# Fitting a helical minibinder to a leucine-rich repeat surface

The site on this leucine-rich repeat domain-containing protein from Bacteroidota posed a problem of mixed chemistry. Its strands displayed leucines, isoleucines and aromatic rings among charged and polar side chains. A binder had to cover the oily patches while leaving nearby polar groups with either a partner or access to water.

Target sequence: MIKLNAKILLLCFVSVNLFAQKEFEKYGPAGCMVYTDLKEALKIEAKVYKLDLSYKKVEPKQYEKLYKLKDLQALKLLSNELTDYPKSFDALTNLVYFASYNNKLTSFPPNLKPFSLLYYMELQHTKIDSIPAQIAYLSRLQSFKFGNTDDTLALPNTLKFLKNLKDISIENCVMDSFPKQLFKVTTLTFLSLSNTNTHYLTKHFERFQNLEILIIENNPIETIPFDIYKAQNLRLISLRGNKITKLPDTICHLENLTLLDLRGNPMDKEEIEKLKILLPGCEIKF

Starting sequence of the 65-residue, three-helix binder: MRKALIELYDLWVDASETFAKLKDKKEKQAARKKFVKKLEPRADSGLPGLVRHIYNFIENKRRQS

In silico complex, binder last:
């Protein structure tokens, strides 16, 4: 049991919300301290494994000192003025977790090879309009979360080479249709597209043999393709905030579907009652 | 597993609707604490993608003030 003395654990993290750090703490060595102040971490240097800079603003020049923390495995950044990735990040070859929120970055790092151990990558509120083909160097990546600032987003054809990728979330980007590259990631168990200006889905749902959760919210989708039923492991479908008036009758073949959320769509009562008959074991929210 | 899925999803929807109504920074921080506390006992439910999605949603809405 990793919580042999919960009182001592709480005292070690009293200045930090313990619940907020639980997800972050799973990355890197168990039981290691999460540093929240860059200057304190720099005084230690060796064996600094986890650094969460989401509580204080850090001046952009201070990021140049990160090369000194070569043992880092987990790094989280908050609101930064970075327009380019510092070259010092190339020294962080042990990272398994990286998250950056609210920045001015216009591209991914020019060299992704240093980050080949990443399991989790999250980049939100960026100025990035394309994900590079070199994303394939992140061969251990299991979870990828991305957003820009309502700008266009181009996905690379190399996503299919990420053989460990299970979770993809894309939000606040412009993608006129469902990107075909996502159907090539057959390892996905979780897919979320929120506010992406996606107008329609294309047929290829037979490719999603492992997909359990599909969330497509706040898009102008009007129809769902008949072949949705071919993603046989779907357990949860959320289509909140779309323009859907009707679902294909083939949805009844999703034998594992437990929850269907249709709130915020122009569906009349007659269509909802039909869906209840087609999906008697499914909770339908409308 | 069915119950856990529905409970996690309902938690996420509740958080989404709560944050949509809030403008005040102190209220957003209180809501964040409330929902993180509710999420914690479900963190090891066997639904890690959904748990990560909800957690990141709560944290992002806290930061958007």

All structures and effects on binding were computed, not measured, with each outcome reflecting how a structure prediction model judged the interface. Every trial edited the running best, initially the starting design, and was compared with it.

## The start of helix 1 and the flanks of the site

Trial 1 combined L5F and L47M, and computed binding fell sharply. Binder L5, in helix 1, had rested against target R235, L236 and T258, while the binder's loop residue L47 only grazed target R235. The variant could not be placed reliably on the target. A rigid phenyl ring may have been too bulky for the leucine's niche, but neither edit was tested alone. Both were dropped.

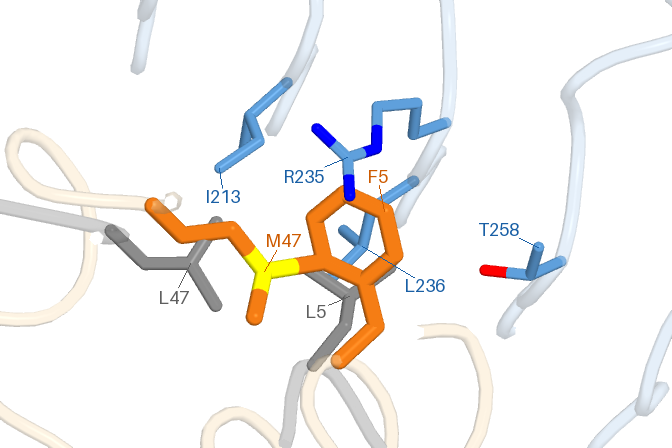
The L5F and L47M edits near target I213, R235, L236 and T258, with old side chains in gray, new ones in orange and target residues in blue. Each close-up shows one of several predicted models, with close polar atoms joined by dashes; the description keeps to bonds found in a majority of the models.

M1W, in trial 2, left predicted affinity about the same and was not kept. At the binder's N-terminus, tryptophan lay against target R235 as methionine had. The binder shifted, gaining some contacts and losing others, so the larger side chain brought no evident net benefit.

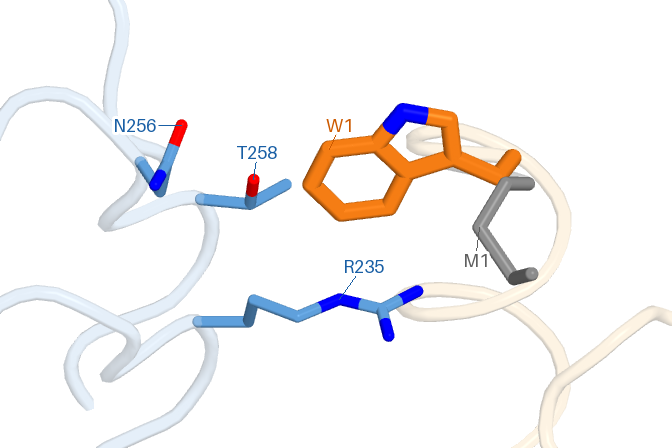
The M1W edit beside target R235, N256 and T258.

Trial 3 put E40V into helix 2, with little effect on computed binding. Valine retained the glutamate's contact with target F19 and also reached target V16, both suitable neighbours for a nonpolar side chain. However, binder V36 lost its contact with target F19, one of several exchanges that may have cancelled out. The starting design remained the running best.

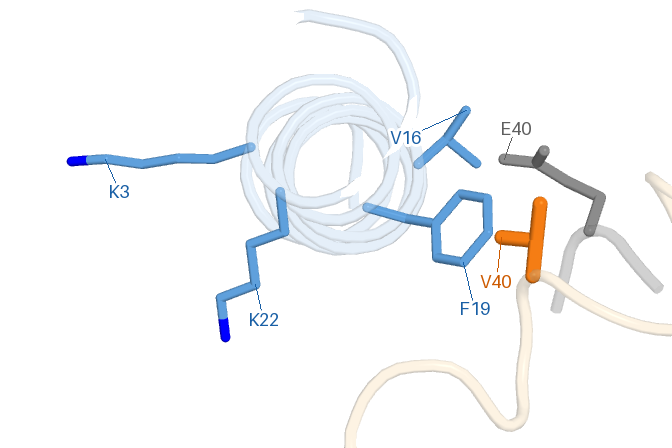
The E40V edit with target K3, V16, F19 and K22.

With E40Q and Y55T in trial 4, the design was about as likely to bind, by the model. Binder Q40 had no lasting partner. In helix 3, threonine touched target F19, replacing the tyrosine's packing against target A20 and E23 and its hydrogen bond to the A20 backbone. This flank seemed to accept more than one arrangement, and neither edit was retained.

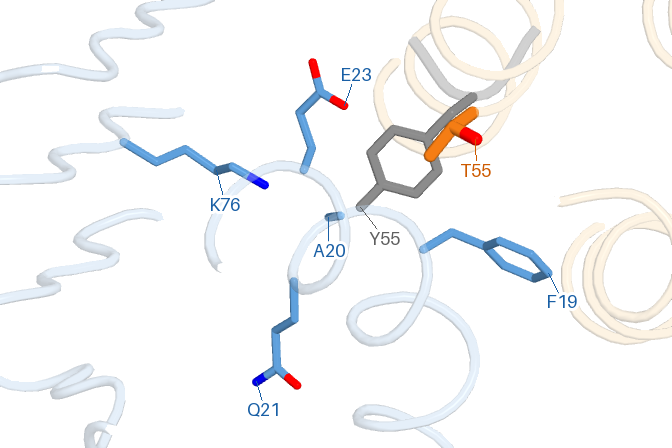
The Y55T edit with target F19, A20, Q21, E23 and K76.

## The strand surface and the neighbouring helix 2

Trial 5 paired R2L with H53L and was expected to reduce affinity. Binder R2 had touched target T258 and hydrogen-bonded to the backbone of target G281, while binder H53, in helix 3, lay against target F190. Leucine offers neither a side-chain hydrogen bond nor an aromatic face, so either loss could have mattered. No dependable bound structure emerged, and the pair was discarded.

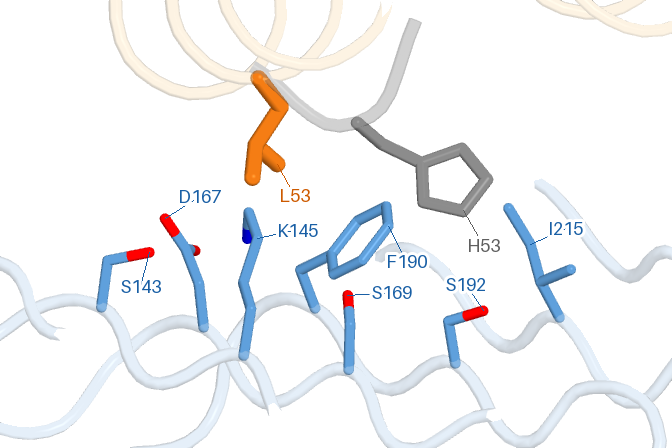
The H53L edit amid target residues including K145, D167, F190 and I215.

Trial 6 introduced W12Y in helix 1, and computed binding went up. Tryptophan had lain across target I215 and E217. Tyrosine gave up the first contact but kept the second and added a hydrogen bond to it. Its hydroxyl plausibly suited that carboxylate better than the larger ring had, since a charged group needs a partner when it is shielded from water. This variant became the running best.

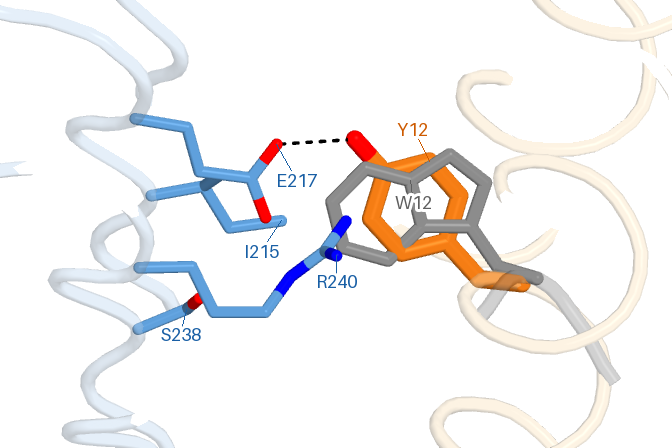
The W12Y edit with target I215, E217, S238 and R240.

E40D, in trial 7, made the design much less likely to bind, by the model, and was rejected. In the running best, binder E40 had no persistent target contact, and the shorter aspartate merely brushed target F13. The binder shifted, and its V13 lost touch with target R240. These small contact changes did not explain so large a drop, although aspartate's poor tendency to form helices might have contributed.

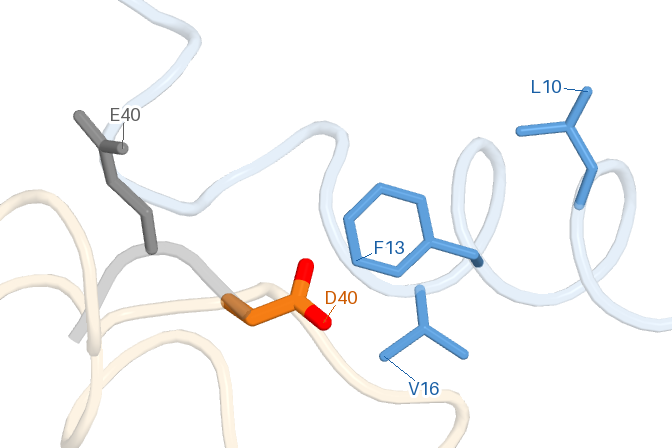
The E40D edit near target L10, F13 and V16.

Trial 8 joined I6V with L50R and was expected to reduce affinity greatly. Binder I6 had contacted target T258, L259 and E283, and binder L50, in helix 3, had covered target F190 and I213. The model found no convincing placement for the variant. Putting a charge on that oily patch was a likely cause, though trimming the isoleucine could also have cost packing. Neither edit went forward.

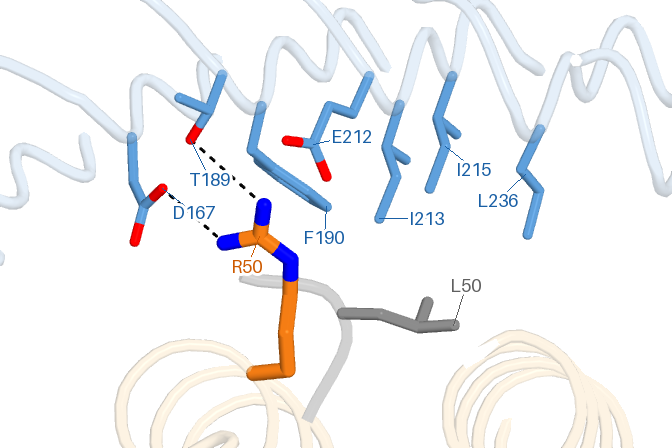
The L50R edit among target residues including F190, E212, I213 and I215.

## The polar face of helix 3

In trial 9, N56D left computed binding essentially unchanged. Aspartate preserved the asparagine's hydrogen bond to target Y120 and added a salt bridge to its existing neighbour, target K145. It also sat close to the negative target E122, so repulsion may have offset the attraction. The running best kept its asparagine.

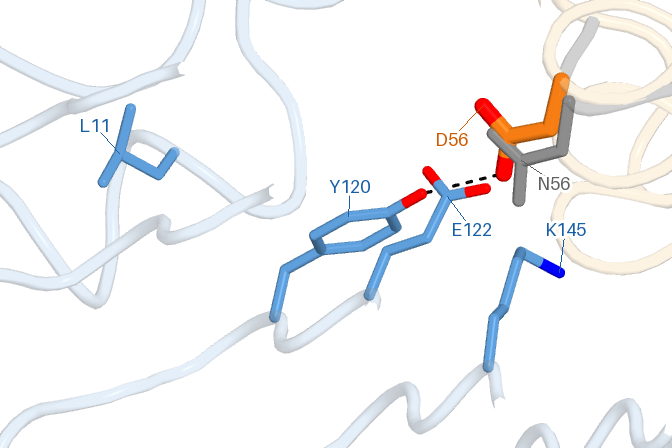
The N56D edit with target L11, Y120, E122 and K145.

Trial 10 combined R32Y in helix 2 with R63A in helix 3, and the pair was expected to enhance affinity. Binder R32 had lacked a steady partner, and tyrosine only skimmed target Y55. Binder R63 had leaned on target L78 and Y101 but held its positive charge near target K76. Alanine touched the first two lightly and removed that charge, while binder E59 gained a salt bridge to target K76. Relief of repulsion was a reasonable explanation, though the edits were never separated. Both entered the running best.

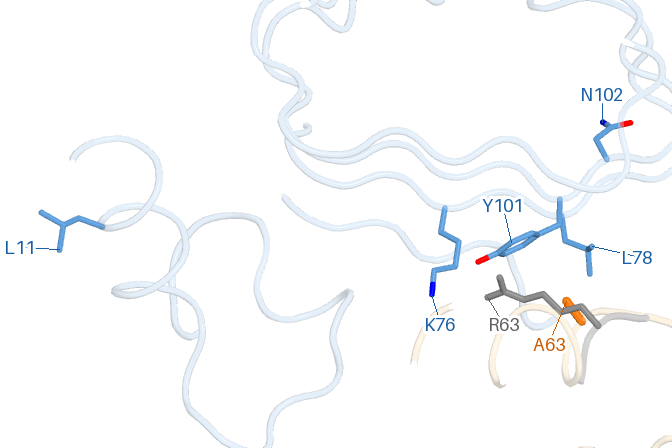
The R63A edit with target L11, K76, L78, Y101 and N102.

N60Q, in trial 11, made no appreciable difference to predicted affinity. Asparagine had rested on target Y101 and hydrogen-bonded to target H125 and E171. The longer glutamine kept the Y101 and E171 contacts and reached target Q124, but lost the H125 bond. The trade appeared even, and the edit was set aside.

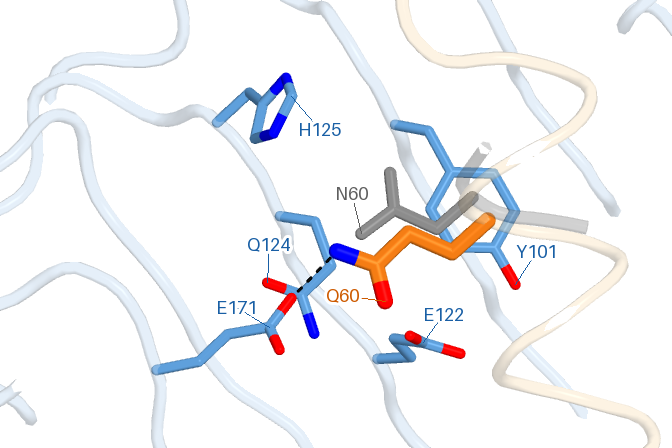
The N60Q edit with target Y101, E122, Q124, H125 and E171.

## Helices 1 and 3 across the strands

Trial 12 made the edit Y9N, and computed binding dropped steeply. From helix 1, the tyrosine had spanned target L236, S238, L259, D261 and K285, hydrogen-bonding to S238 and D261. Asparagine still touched both leucines and bonded to D261, but lost the rest. The position apparently needed the ring's breadth and reach as well as a polar tip, and the tyrosine stayed.

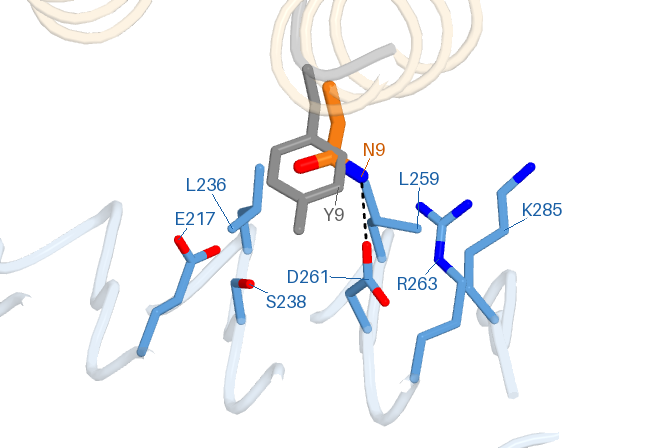
The Y9N edit among target residues including L236, S238, L259, D261 and K285.

L5I and R52M together, in trial 13, left the design less likely to bind, by the model. Isoleucine held on to target R235 and L236 but lost target L259. Binder R52 had lain against target E23 and Y120 and formed a salt bridge with target D167, whereas methionine found no stable partner. The binder also shifted. The lost charge pair, looser helix 1 packing or both could have been responsible, and neither edit was kept.

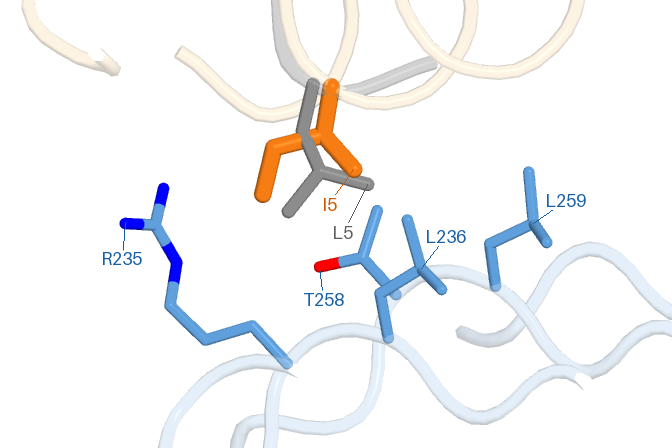
The L5I edit with target R235, L236, T258 and L259.

Trial 14 brought R2K and N60R, and computed binding held roughly level. Lysine stayed against target T258 but lacked the arginine's hydrogen bond to the target G281 backbone. At binder position 60, salt bridges to target E122 and E171 replaced hydrogen bonds to target H125 and E171. The edits may have offset each other, or the new charge pairs may have barely repaid the cost of shedding water. The running best was unchanged.

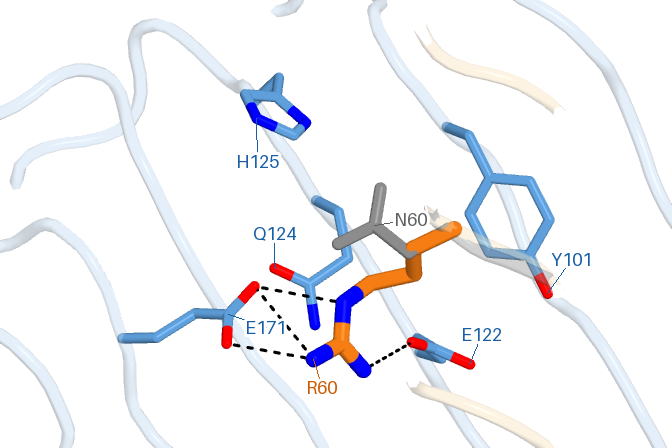
The N60R edit with target Y101, E122, Q124, H125 and E171.

N56S, in trial 15, was expected to enhance affinity. Asparagine had hydrogen-bonded to target Y120 and pressed against target E122. Serine instead bonded to E122 and touched target K145, and binder R52 gained a hydrogen bond to target S143. A small, neutral hydroxyl may have fitted between these opposite charges better than asparagine or aspartate did. The edit joined the running best.

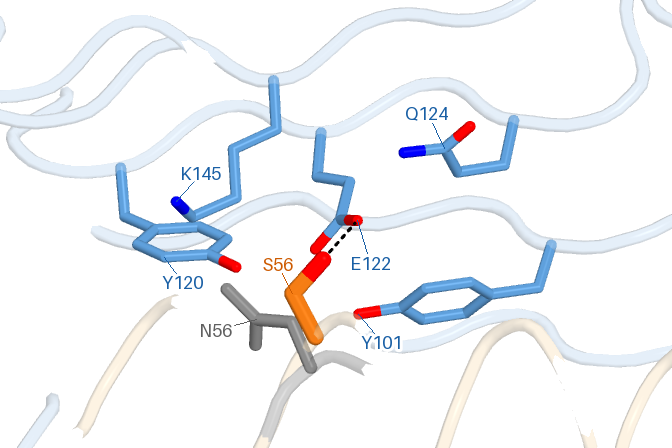
The N56S edit with target Y101, Y120, E122, Q124 and K145.

Trial 16 combined Y55Q and E59R in helix 3, with predicted affinity staying much the same. Glutamine lost the tyrosine's contacts with target Q21 and E23. Reversing the charge at binder position 59 turned a salt bridge with target K76 into a meeting of like charges, but added a salt bridge to target E122 and hydrogen bonds to target Y101 and Y120. Gains and losses seemed to balance, and the pair was not adopted.

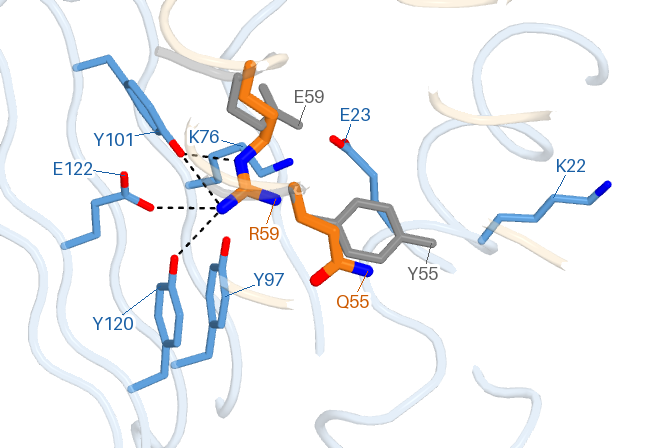
The E59R and Y55Q edits among target residues including E23, K76, Y101, Y120 and E122.

## The whole interface

The best design overall carried W12Y, R32Y, N56S and R63A. Its computed binding was far better than that of the start, and its interface was modelled with confidence.

Final sequence: MRKALIELYDLYVDASETFAKLKDKKEKQAAYKKFVKKLEPRADSGLPGLVRHIYSFIENKRAQS

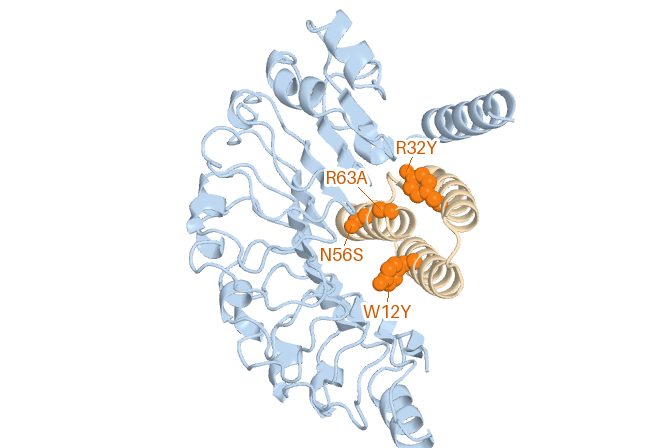
The whole final complex, with the target in pale blue, the binder in pale orange and side chains that differ from the start as orange spheres.

On the binder's helix 1, the predictions favored tyrosines at positions 9 and 12, combining ring packing with hydrogen bonds to target D261 and E217, respectively. They also favored keeping the binder's aliphatic L5 and I6 near target L259, its L50 on target I213, its H53 on target F190 and its positive R52 opposite target D167, although the evidence for these came from paired edits.

Along the polar face of helix 3, the predictions favored a small hydroxyl at binder position 56, facing target E122. Alanine at 63, tested only alongside tyrosine at 32, was preferred to arginine near target K76. Binder positions 1, 55, 59 and 60 tolerated the alternatives tried without a computed gain. The changes to avoid, by the model, were a short amide at 9, aspartate at 40 and, less certainly, a bulky ring at 5, a charge at 50 or the loss of charge at 52.